A histidine on one of the target's helices stands out in this site, with the aromatic rings of an antibody gathered around it. The target is a YlxR domain-containing protein from Micrococcales, and the binder is an antibody Fv.

Target: MDGGDLRAGPVRTCVGCRRRDSQHLLVRVVRSSASSSRLQVDVRHHLPGRGAWLHPEPQCLHRALSRRAFDRAFRAPVDATDVESWIAQHVPGQHQARDDRQPESGSEH

Starting design: VH: EVQLQQSGAELVKPGASVKLSCTASGFISPKSKIHWVKQRPEKGLEWIGRIGPSSGNTKYDPKFQDKATITADTSSNTAYLQLSSLTSEDTAVYYCAGSFLGIIFYWGQGTTLTVSS VL: DIQMTQSPASLSASVGETVTITCRASGNVNNQLAWYQQKQGKSPQLLVYNAYYLADGVPSRFSGSGSGTQYSLKINSLQPEDFGSYYCQHQYQVPLTFGGGTKLEIK

Folding the sequences together gives this model.
């Protein structure tokens, strides 16, 4: 799985752009429970079940959603709303865009 | 893949109003927004405003606040730009553009508006 | 409001040359800056977002750089298809203003 590169660590494929990258540059996405269609971000990589990996970037998320890549990865229709919210709030590169949210500090709802 | 299809060219008289449309097909998220952009050759690109189609929330450049009204119809995935009290300064190509999480990824083909007597 | 000052307004260059286009913001835009290419008679197309990241399908000879109020687009080894107009835009706060544009013409 990790290909033997001790400095890079494990390598995963992003479901959005389909490129391989070091696991620490990706987020793991899982179902909220075995019976739920809702997805969540598994920051610590400890939650059970099938996982999909994604660059935490707007372009990769947009591509994954447009191609229904999560539905394929989880073999069922799934709801990525919580993943979208997580990416909007936690992605490097100043993702607190004021044009995407309420003016000033109104990002939490 | 998202596609934005804009309404056809318009020729209108000064003083009139016009309503331009932009219909989205493909993926649409609650985090997506539709922007309107004006282009005259000597002025380049000018951002007019945007709407969150699901929420209906709008933001405008103050320069266009009294000129432009942006609306959306979620049942048809269509956003509209209404321009009022038209003058020759409103002669331009108008683009709609789709953003996701603050990044504009898609542009419509543009609608040419000519204001002439 | 944050104003974008883009320079140069026009630029002539030969195929194979390297060119740089700059944008200066009147206030910090925190790397929330995009670059667009617009070919004659066509819609703008995204080249770079968040100052550094190439949009899908954009060749690696394009690169974005900068921070704060000062940003650049560099095009290495110009190709015939790179001639056209280029615009920056900040996406930090409303209004989301564009730079004045740079027309890149073949010398």
């Amino acid at each position: 799985m990790d290909g033997g590169d001790l400095r890079a660590g494990p390598v995963r494929t992003c479901v959005g752009c389909r490129r391989r990258d070091s696991q620490h540059l990706l987020v793991r996405v899982v179902r909220s429970s075995a019976s739920s269609s809702r997805l969540q971000v598994d920051v610590r990589h400890h939650l059970p079940g099938r996982g999909a990996w994604l660059h935490p970037e707007p372009q990769c998320l947009h591509r994954a959603l447009s191609r229904r890549a999560f539905d394929r990865a989880f073999r069922a229709p799934v709801d990525a709303t919580d993943v979208e919210s997580w990416i909007a709030q936690h992605v490097p590169g100043q993702h607190q865009a004021r044009d995407d949210r309420q003016p000033e500090s109104g990002s939490e709802h | 893949e998202v596609q934005l299809q804009q309404s056809g060219a318009e020729l209108v008289k000064p003083g009139a109003s016009v309503k331009l449309s932009c219909t989205a097909s493909g993926f649409i998220s609650p985090k997506s927004k539709i922007h309107w952009v004006k282009q005259r050759p000597e002025k380049g690109l000018e951002w007019i405003g945007r709407i969150g189609p699901s929420s209906g929330n709008t933001k405008y450049d103050p320069k266009f606040q009294d000129k432009a009204t942006i609306t959306a119809d979620t049942s048809s995935n269509t956003a509209y730009l209404q321009l009022s009290s038209l003058t020759s300064e409103d002669t331009a190509v108008y683009y709609c553009a789709g953003s996701f999480l603050g990044i504009i990824f898609y542009w419509g083909q543009g609608t040419t508006l000519t204001v002439s007597s | 409001d944050i104003q974008m000052t883009q320079s140069p307004a026009s630029l002539s260059a030969s195929v194979g040359e390297t060119v740089t286009i700059t944008c200066r913001a009147s206030g910090n835009v925190n790397n929330q800056l995009a670059w667009y290419q617009q070919k004659q008679g066509k819609s703008p197309q995204l080249l770079v977002y968040n100052a550094y990241y190439l949009a899908d399908g954009v060749p690696s000879r394009f690169s974005g750089s900068g921070s704060g109020t000062q940003y650049s687009l560099k095009i290495n080894s110009l190709q015939p298809e790179d001639f056209g107009s280029y615009y920056c835009q900040h996406q930090y706060q409303v209004p989301l203003t564009f730079g004045g544009g740079t027309k890149l013409e073949i010398k």

All structures and binding changes here are computed predictions, not measurements. Numbering runs sequentially along each chain, without an antibody scheme.

At the start, target His62 touches heavy-chain Phe100, Phe105 and Tyr106. Heavy-chain Phe27 rests on target Leu65 and Ser66, while heavy-chain Leu101 and Ile103 cover target Pro58. Salt bridges join heavy-chain Arg50 to target Asp99, in a highly charged loop, and light-chain Asp56 to target Arg63. Each mutant is built on the best design so far and compared with it.

## Mutant 1: heavy-chain S54I

In the S54I mutant, predicted binding is about as strong as in the starting design. Neither serine nor isoleucine holds a contact from this CDR-H2 position, so the larger side chain seems to have nothing to grip. Light-chain Asp56 gains a hydrogen bond to target Gln59, but the swap is not kept.

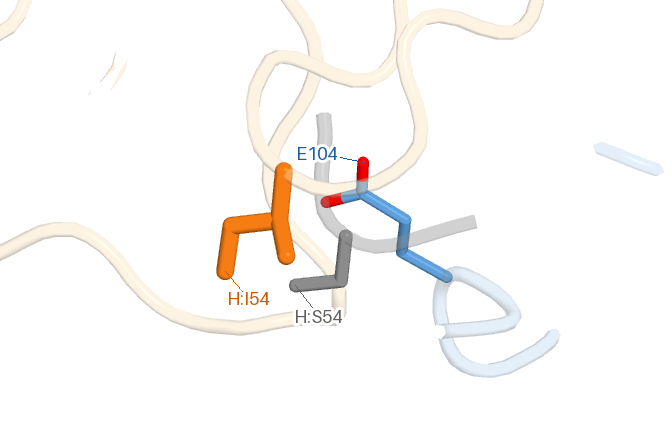
Heavy-chain S54I with target Glu104, showing the old side chain in gray, the new one in orange and the target in blue. The close-ups each come from a single predicted structure, whose polar contacts are dashed; only those that persist from model to model count as bonds in the text.

## Mutant 2: heavy-chain F105Y

Following F105Y, the complex is predicted to be less stable. The CDR-H3 ring still lies against target Gln59 and His62, and it adds a hydrogen bond to the Gln59 backbone. However, heavy-chain Leu101 loses target Ile87. A hydroxyl must shed water to enter an interface, and the new bond may not repay that cost. Phenylalanine stays.

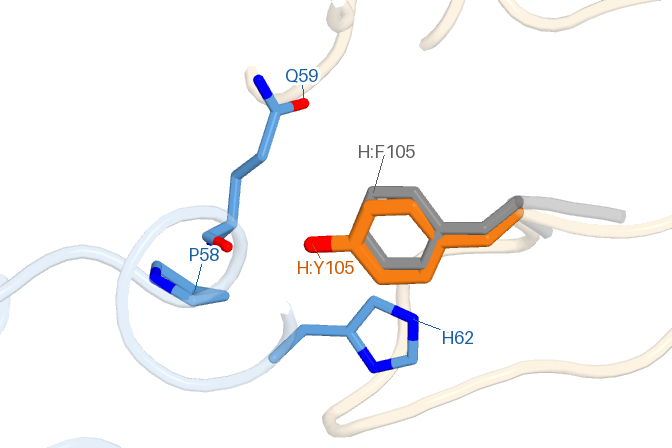
Heavy-chain F105Y with target Pro58, Gln59 and His62.

## Mutant 3: heavy-chain K59E

Now K59E versus the best design so far: they are predicted to bind about the same. Neither side chain engages the target from this spot in CDR-H2, which may be why reversing the charge matters little. The pose shifts, and heavy-chain Leu101 leaves target Ile87. The swap is dropped.

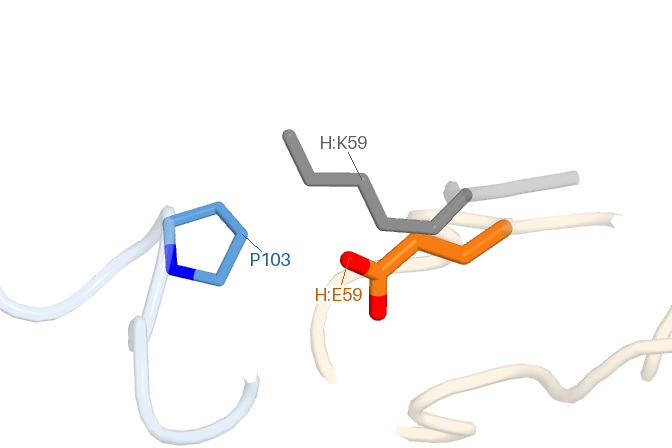
Heavy-chain K59E with target Pro103.

## Mutant 4: heavy-chain F27Y

F27Y, placed in the best design so far, leaves predicted binding about where it was. Although the pose shifts, either ring in CDR-H1 rests on target Leu65 and Ser66. The hydroxyl appears to add nothing, and the starting design stands.

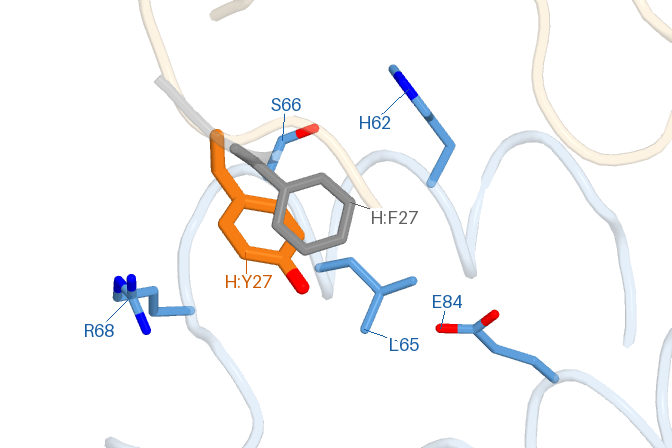
Heavy-chain F27Y with target His62, Leu65 and Ser66.

## Mutant 5: heavy-chain K31Y+S54I

Against the best design so far, K31Y+S54I is predicted to make a better binder. In CDR-H1, Lys31 only grazes target Glu84 and Ser85. Tyr31 lies against target Glu84 and Ala88 on a helix and Gln102 and Pro103 in the loop, its broad ring spanning both surfaces. The backbone of heavy-chain residue 54, previously unengaged, now hydrogen-bonds to target Glu104.

The pose shifts as well. Heavy-chain Pro30 and Lys33 gain hydrogen bonds to the backbone of target Glu104 and Gln102, respectively, and heavy-chain Glu1 forms a salt bridge with target Arg67. Heavy-chain Ser29 and Leu101 let go of target Glu84 and Ile87.

Since S54I alone changes little, the tyrosine probably matters, either itself or together with the isoleucine. Both swaps are carried forward.

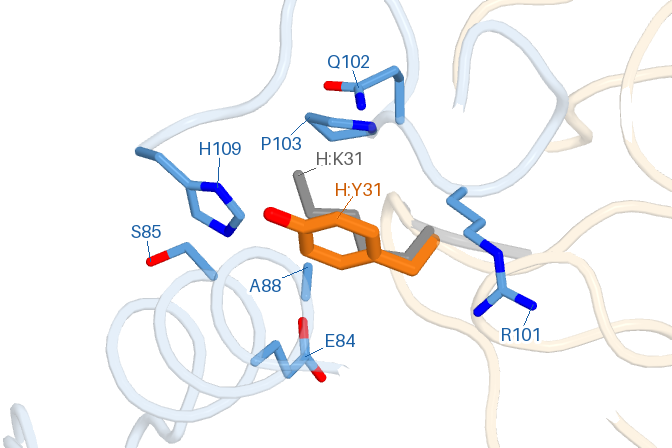
Heavy-chain K31Y with target Glu84, Ala88, Gln102 and Pro103.

## Mutant 6: heavy-chain K33R

In the K33R mutant, predicted binding is stronger than in the best design so far. Lys33, in CDR-H1, touches target Asp100 and hydrogen-bonds to the backbone of Asp100 and Gln102. Arginine bonds to the backbone of target Asp99 and Gln102 and adds a salt bridge with Asp100. Its guanidinium group offers donors in several directions, which plausibly suits a loop presenting both carbonyls and a carboxylate.

Elsewhere, light-chain Gln32 gains a hydrogen bond to the target Gly93 backbone, and heavy-chain Ser55 loses target Glu104. Arg33 is kept.

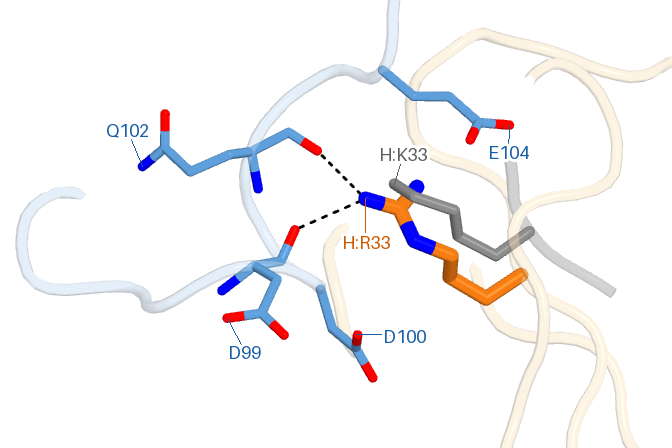
Heavy-chain K33R with target Asp99, Asp100 and Gln102.

## Mutant 7: heavy-chain Y31H + light-chain Q91E

Following Y31H+Q91E, the modelled complex is far less stable. Heavy-chain His31 hydrogen-bonds to target Glu84 and retains Gln102 and Pro103, but the smaller ring misses Ala88 and Arg101, which tyrosine reaches. In CDR-L3, Gln91 brushes target Arg101, whereas glutamate holds no contact.

Heavy-chain Phe27 also loses target His62 and Ser66, and light-chain Gln32 stops resting against target Arg101. Thinner packing may explain the decline, but neither swap can be blamed alone. Both are discarded.

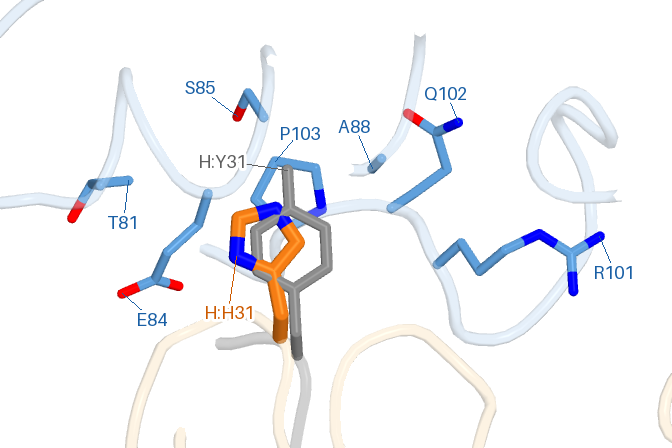
Heavy-chain Y31H with target Glu84, Ala88, Arg101, Gln102 and Pro103.

## Mutant 8: heavy-chain P30T+Y31K

Take P30T+Y31K versus the best design so far: the mutant is predicted to bind far more weakly. In CDR-H1, Pro30 sits against target Pro103 and shares a backbone hydrogen bond with Glu104, and threonine loses both contacts. Lysine at heavy-chain 31 merely skims the target where tyrosine lies snugly. Heavy-chain Gly102 also loses its backbone bond to target Asp100.

Again, removing Tyr31 accompanies a large loss, though a second swap shares suspicion. Neither is kept.

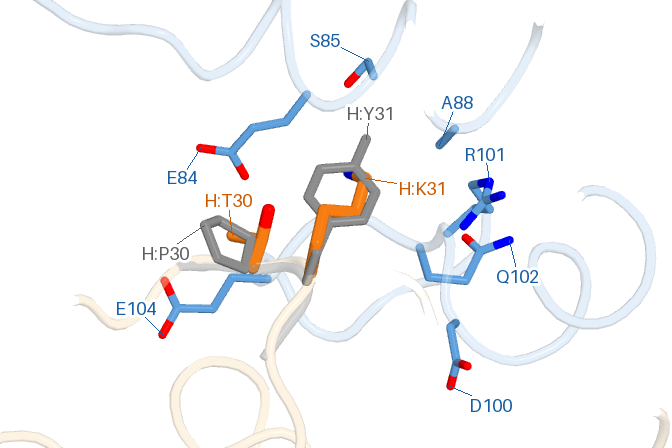
Heavy-chain P30T+Y31K with target Glu84, Ala88, Arg101, Gln102 and Glu104.

## Mutant 9: heavy-chain F27R + light-chain Y92L

Against the best design so far, F27R+Y92L is predicted to make a poorer binder. Heavy-chain Phe27 covers target His62, Leu65 and Ser66, while arginine finds no lasting partner. In CDR-L3, residue 92 makes only glancing contact around target Arg98 before and after. Losing the ring from this largely uncharged patch is the likelier cause, though it is not isolated. Both swaps are dropped.

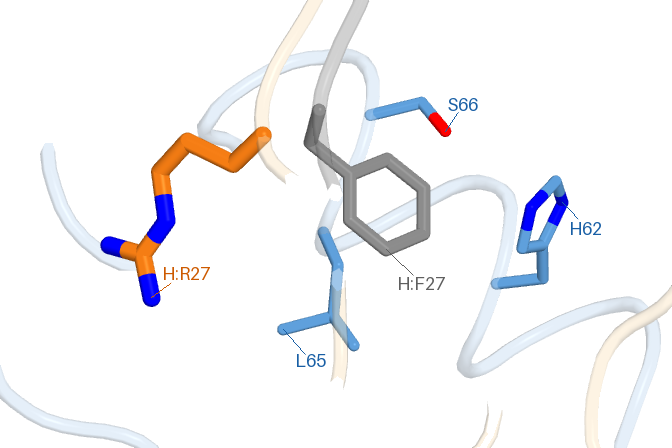
Heavy-chain F27R with target His62, Leu65 and Ser66.

## Mutant 10: light-chain Q32R

Q32R is predicted to leave the antibody a poorer binder than the best design so far. Gln32, in CDR-L1, hydrogen-bonds to target Arg101 and the Gly93 backbone. Arginine keeps the backbone bond but loses the other, setting its positive charge beside target Arg101. Repulsion in place of a hydrogen bond probably accounts for the loss. Glutamine stays.

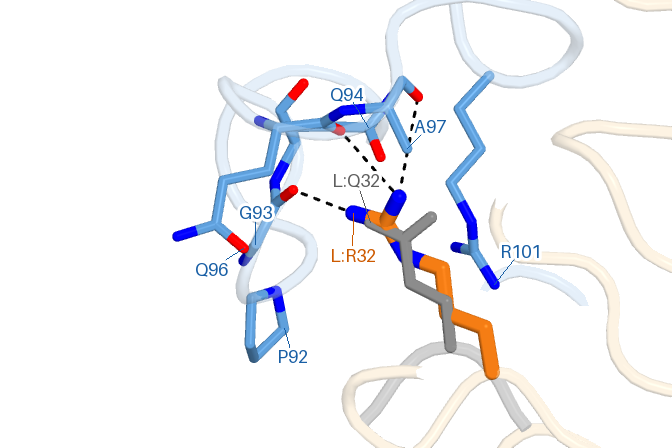
Light-chain Q32R with target Gly93 and Arg101.

## Mutant 11: heavy-chain F27Y+P30G

In the F27Y+P30G mutant, computed binding is about as strong as in the best design so far. Heavy-chain Tyr27 keeps target Leu65 and trades His62 and Ser66 for a hydrogen bond to Glu84. Heavy-chain Gly30 loses target Pro103 but preserves the backbone bond to Glu104, which needs no side chain. The changes may be small or may offset each other. Neither is adopted.

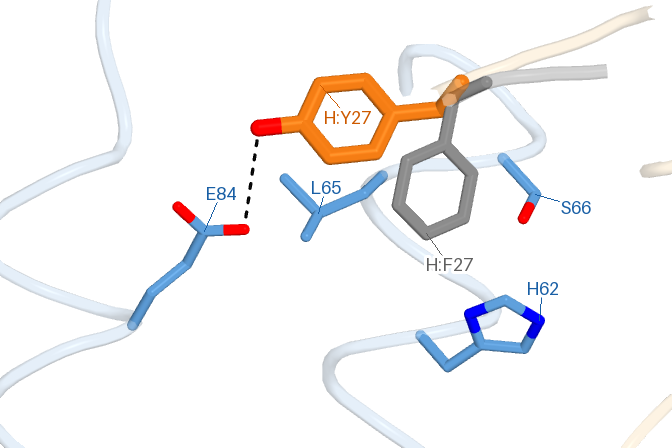
Heavy-chain F27Y with target His62, Leu65, Ser66 and Glu84.

## Mutant 12: heavy-chain R33Y+I54K

Following R33Y+I54K, the complex is expected to be less stable. Heavy-chain Tyr33 still touches target Asp100 and bonds to the Gln102 backbone, but the salt bridge and the bond to Asp99 disappear. Heavy-chain Lys54 keeps the backbone bond to target Glu104, yet loses isoleucine's packing and forms no salt bridge.

New contacts elsewhere, including a hydrogen bond from heavy-chain Tyr106 to target His62, apparently fail to compensate. The result fits a preference for Arg33, although either swap could contribute. Both are rejected.

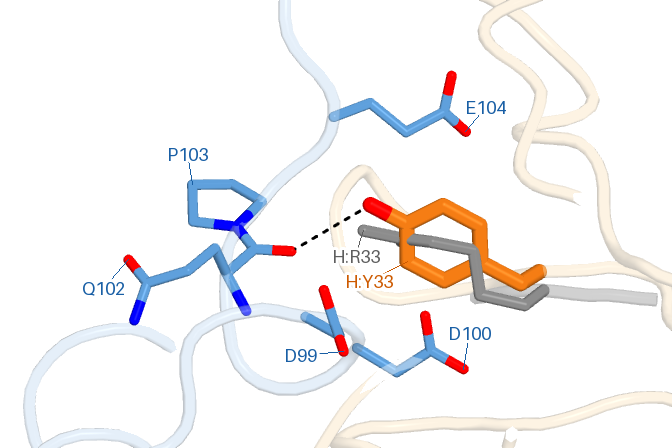
Heavy-chain R33Y with target Asp99, Asp100 and Gln102.

## Mutant 13: heavy-chain P30K

So, P30K versus the best design so far: predicted binding is about the same. Like proline, lysine touches target Pro103 and makes the backbone bond to Glu104. Heavy-chain Tyr31 loses target Arg101, and light-chain Tyr49 loses target Pro58, at little apparent cost. Proline stays but seems replaceable, which points toward Y31K in mutant 8 without clearing threonine.

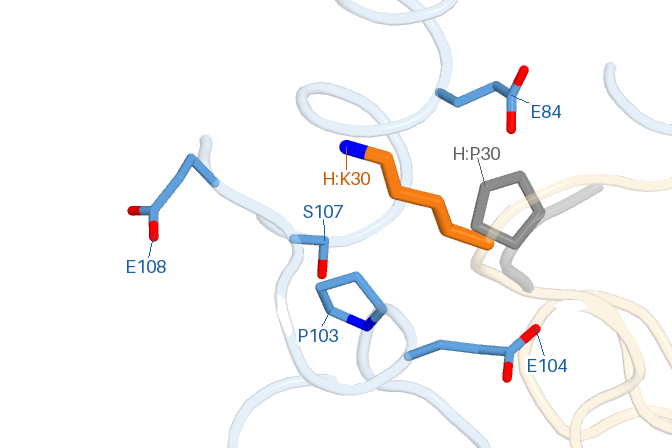
Heavy-chain P30K with target Pro103 and Glu104.

## Mutant 14: heavy-chain L101D+I103E

L101D+I103E, placed in the best design so far, shifts predicted binding sharply for the worse. In CDR-H3, Leu101 and Ile103 both cover target Pro58, and the leucine also reaches target Ala88. The mutant cannot be placed reliably on the target, so its contacts are unknown. Burying carboxylates against these nonpolar residues would presumably be costly. Neither swap is kept.

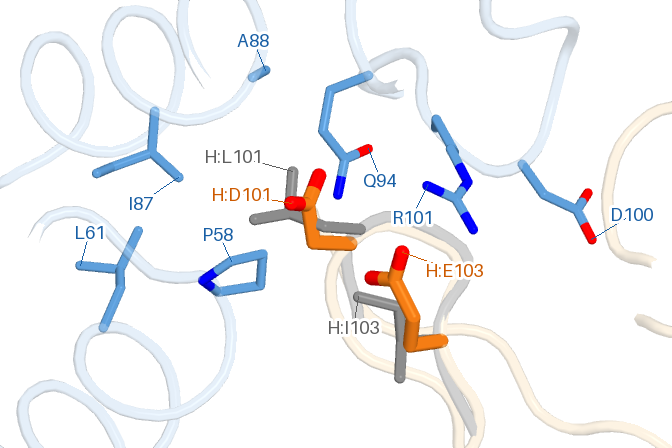
Heavy-chain L101D+I103E, overlaid on the earlier design's pose, with target Pro58, Leu61, Ile87 and Ala88.

## Mutant 15: heavy-chain Y106A + light-chain L96T

Against the best design so far, Y106A+L96T is predicted to make a better binder. Tyr106 in CDR-H3 leans on target His62, and Leu96 in CDR-L3 grazes target Asp100. Neither replacement holds a contact, but the backbone of light-chain Val94 gains a hydrogen bond to target Asp99. Smaller side chains may let the loops settle, though the contacts do not really explain the gain or assign it to either swap. Both are carried forward.

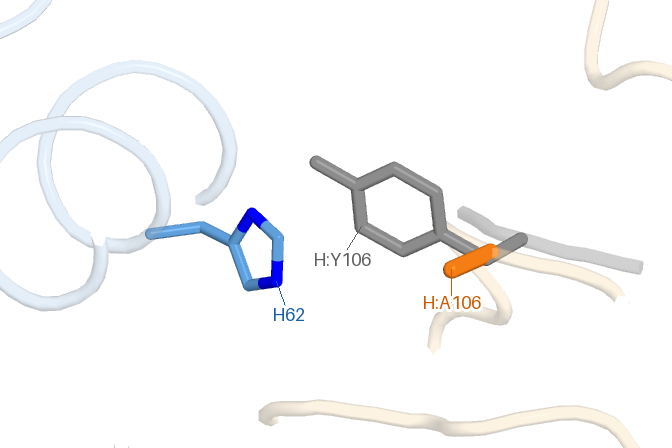
Heavy-chain Y106A with target His62.

## What the target wants

The best design overall is mutant 15, carrying heavy-chain K31Y+K33R+S54I+Y106A and light-chain L96T. It is predicted to bind far better than the start, with a confidently modelled interface.

Final design: VH: EVQLQQSGAELVKPGASVKLSCTASGFISPYSRIHWVKQRPEKGLEWIGRIGPISGNTKYDPKFQDKATITADTSSNTAYLQLSSLTSEDTAVYYCAGSFLGIIFAWGQGTTLTVSS VL: DIQMTQSPASLSASVGETVTITCRASGNVNNQLAWYQQKQGKSPQLLVYNAYYLADGVPSRFSGSGSGTQYSLKINSLQPEDFGSYYCQHQYQVPTTFGGGTKLEIK

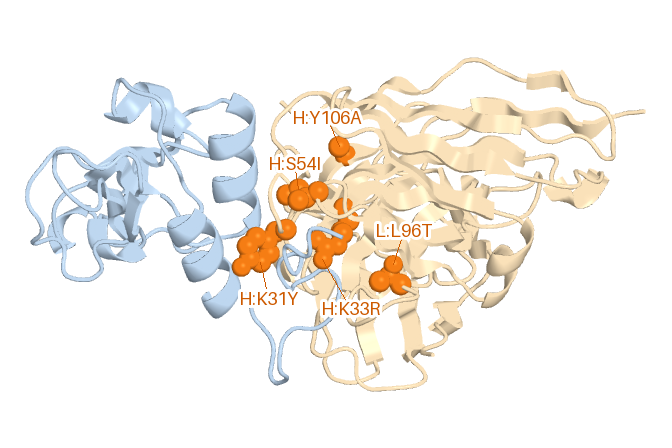
The final complex, with the target pale blue, the binder pale orange and the side chains that differ from the start as orange spheres.

On the target's helices, the predictions favor nonpolar cover: an aromatic ring at heavy-chain 27 against target Leu65, and heavy-chain Leu101 and Ile103 over target Pro58. Beside target His62, heavy-chain 105 does better with phenylalanine than tyrosine. Heavy-chain Phe100 sits there too, but is never varied.

Along the target's loop, they favor heavy-chain Tyr31 bridging to the helix, heavy-chain Arg33 paired with target Asp100, and neutral light-chain Gln32 beside target Arg101. Heavy-chain 30 and 54 hold target Glu104 through their backbones, with some freedom of side chain at 30 and added packing from isoleucine at 54. Smaller residues at heavy-chain 106 and light-chain 96 are favored as a pair.

The predictions argue against charges on the nonpolar patches, a positive charge next to target Arg101, and trading broad packing for an extra hydrogen bond.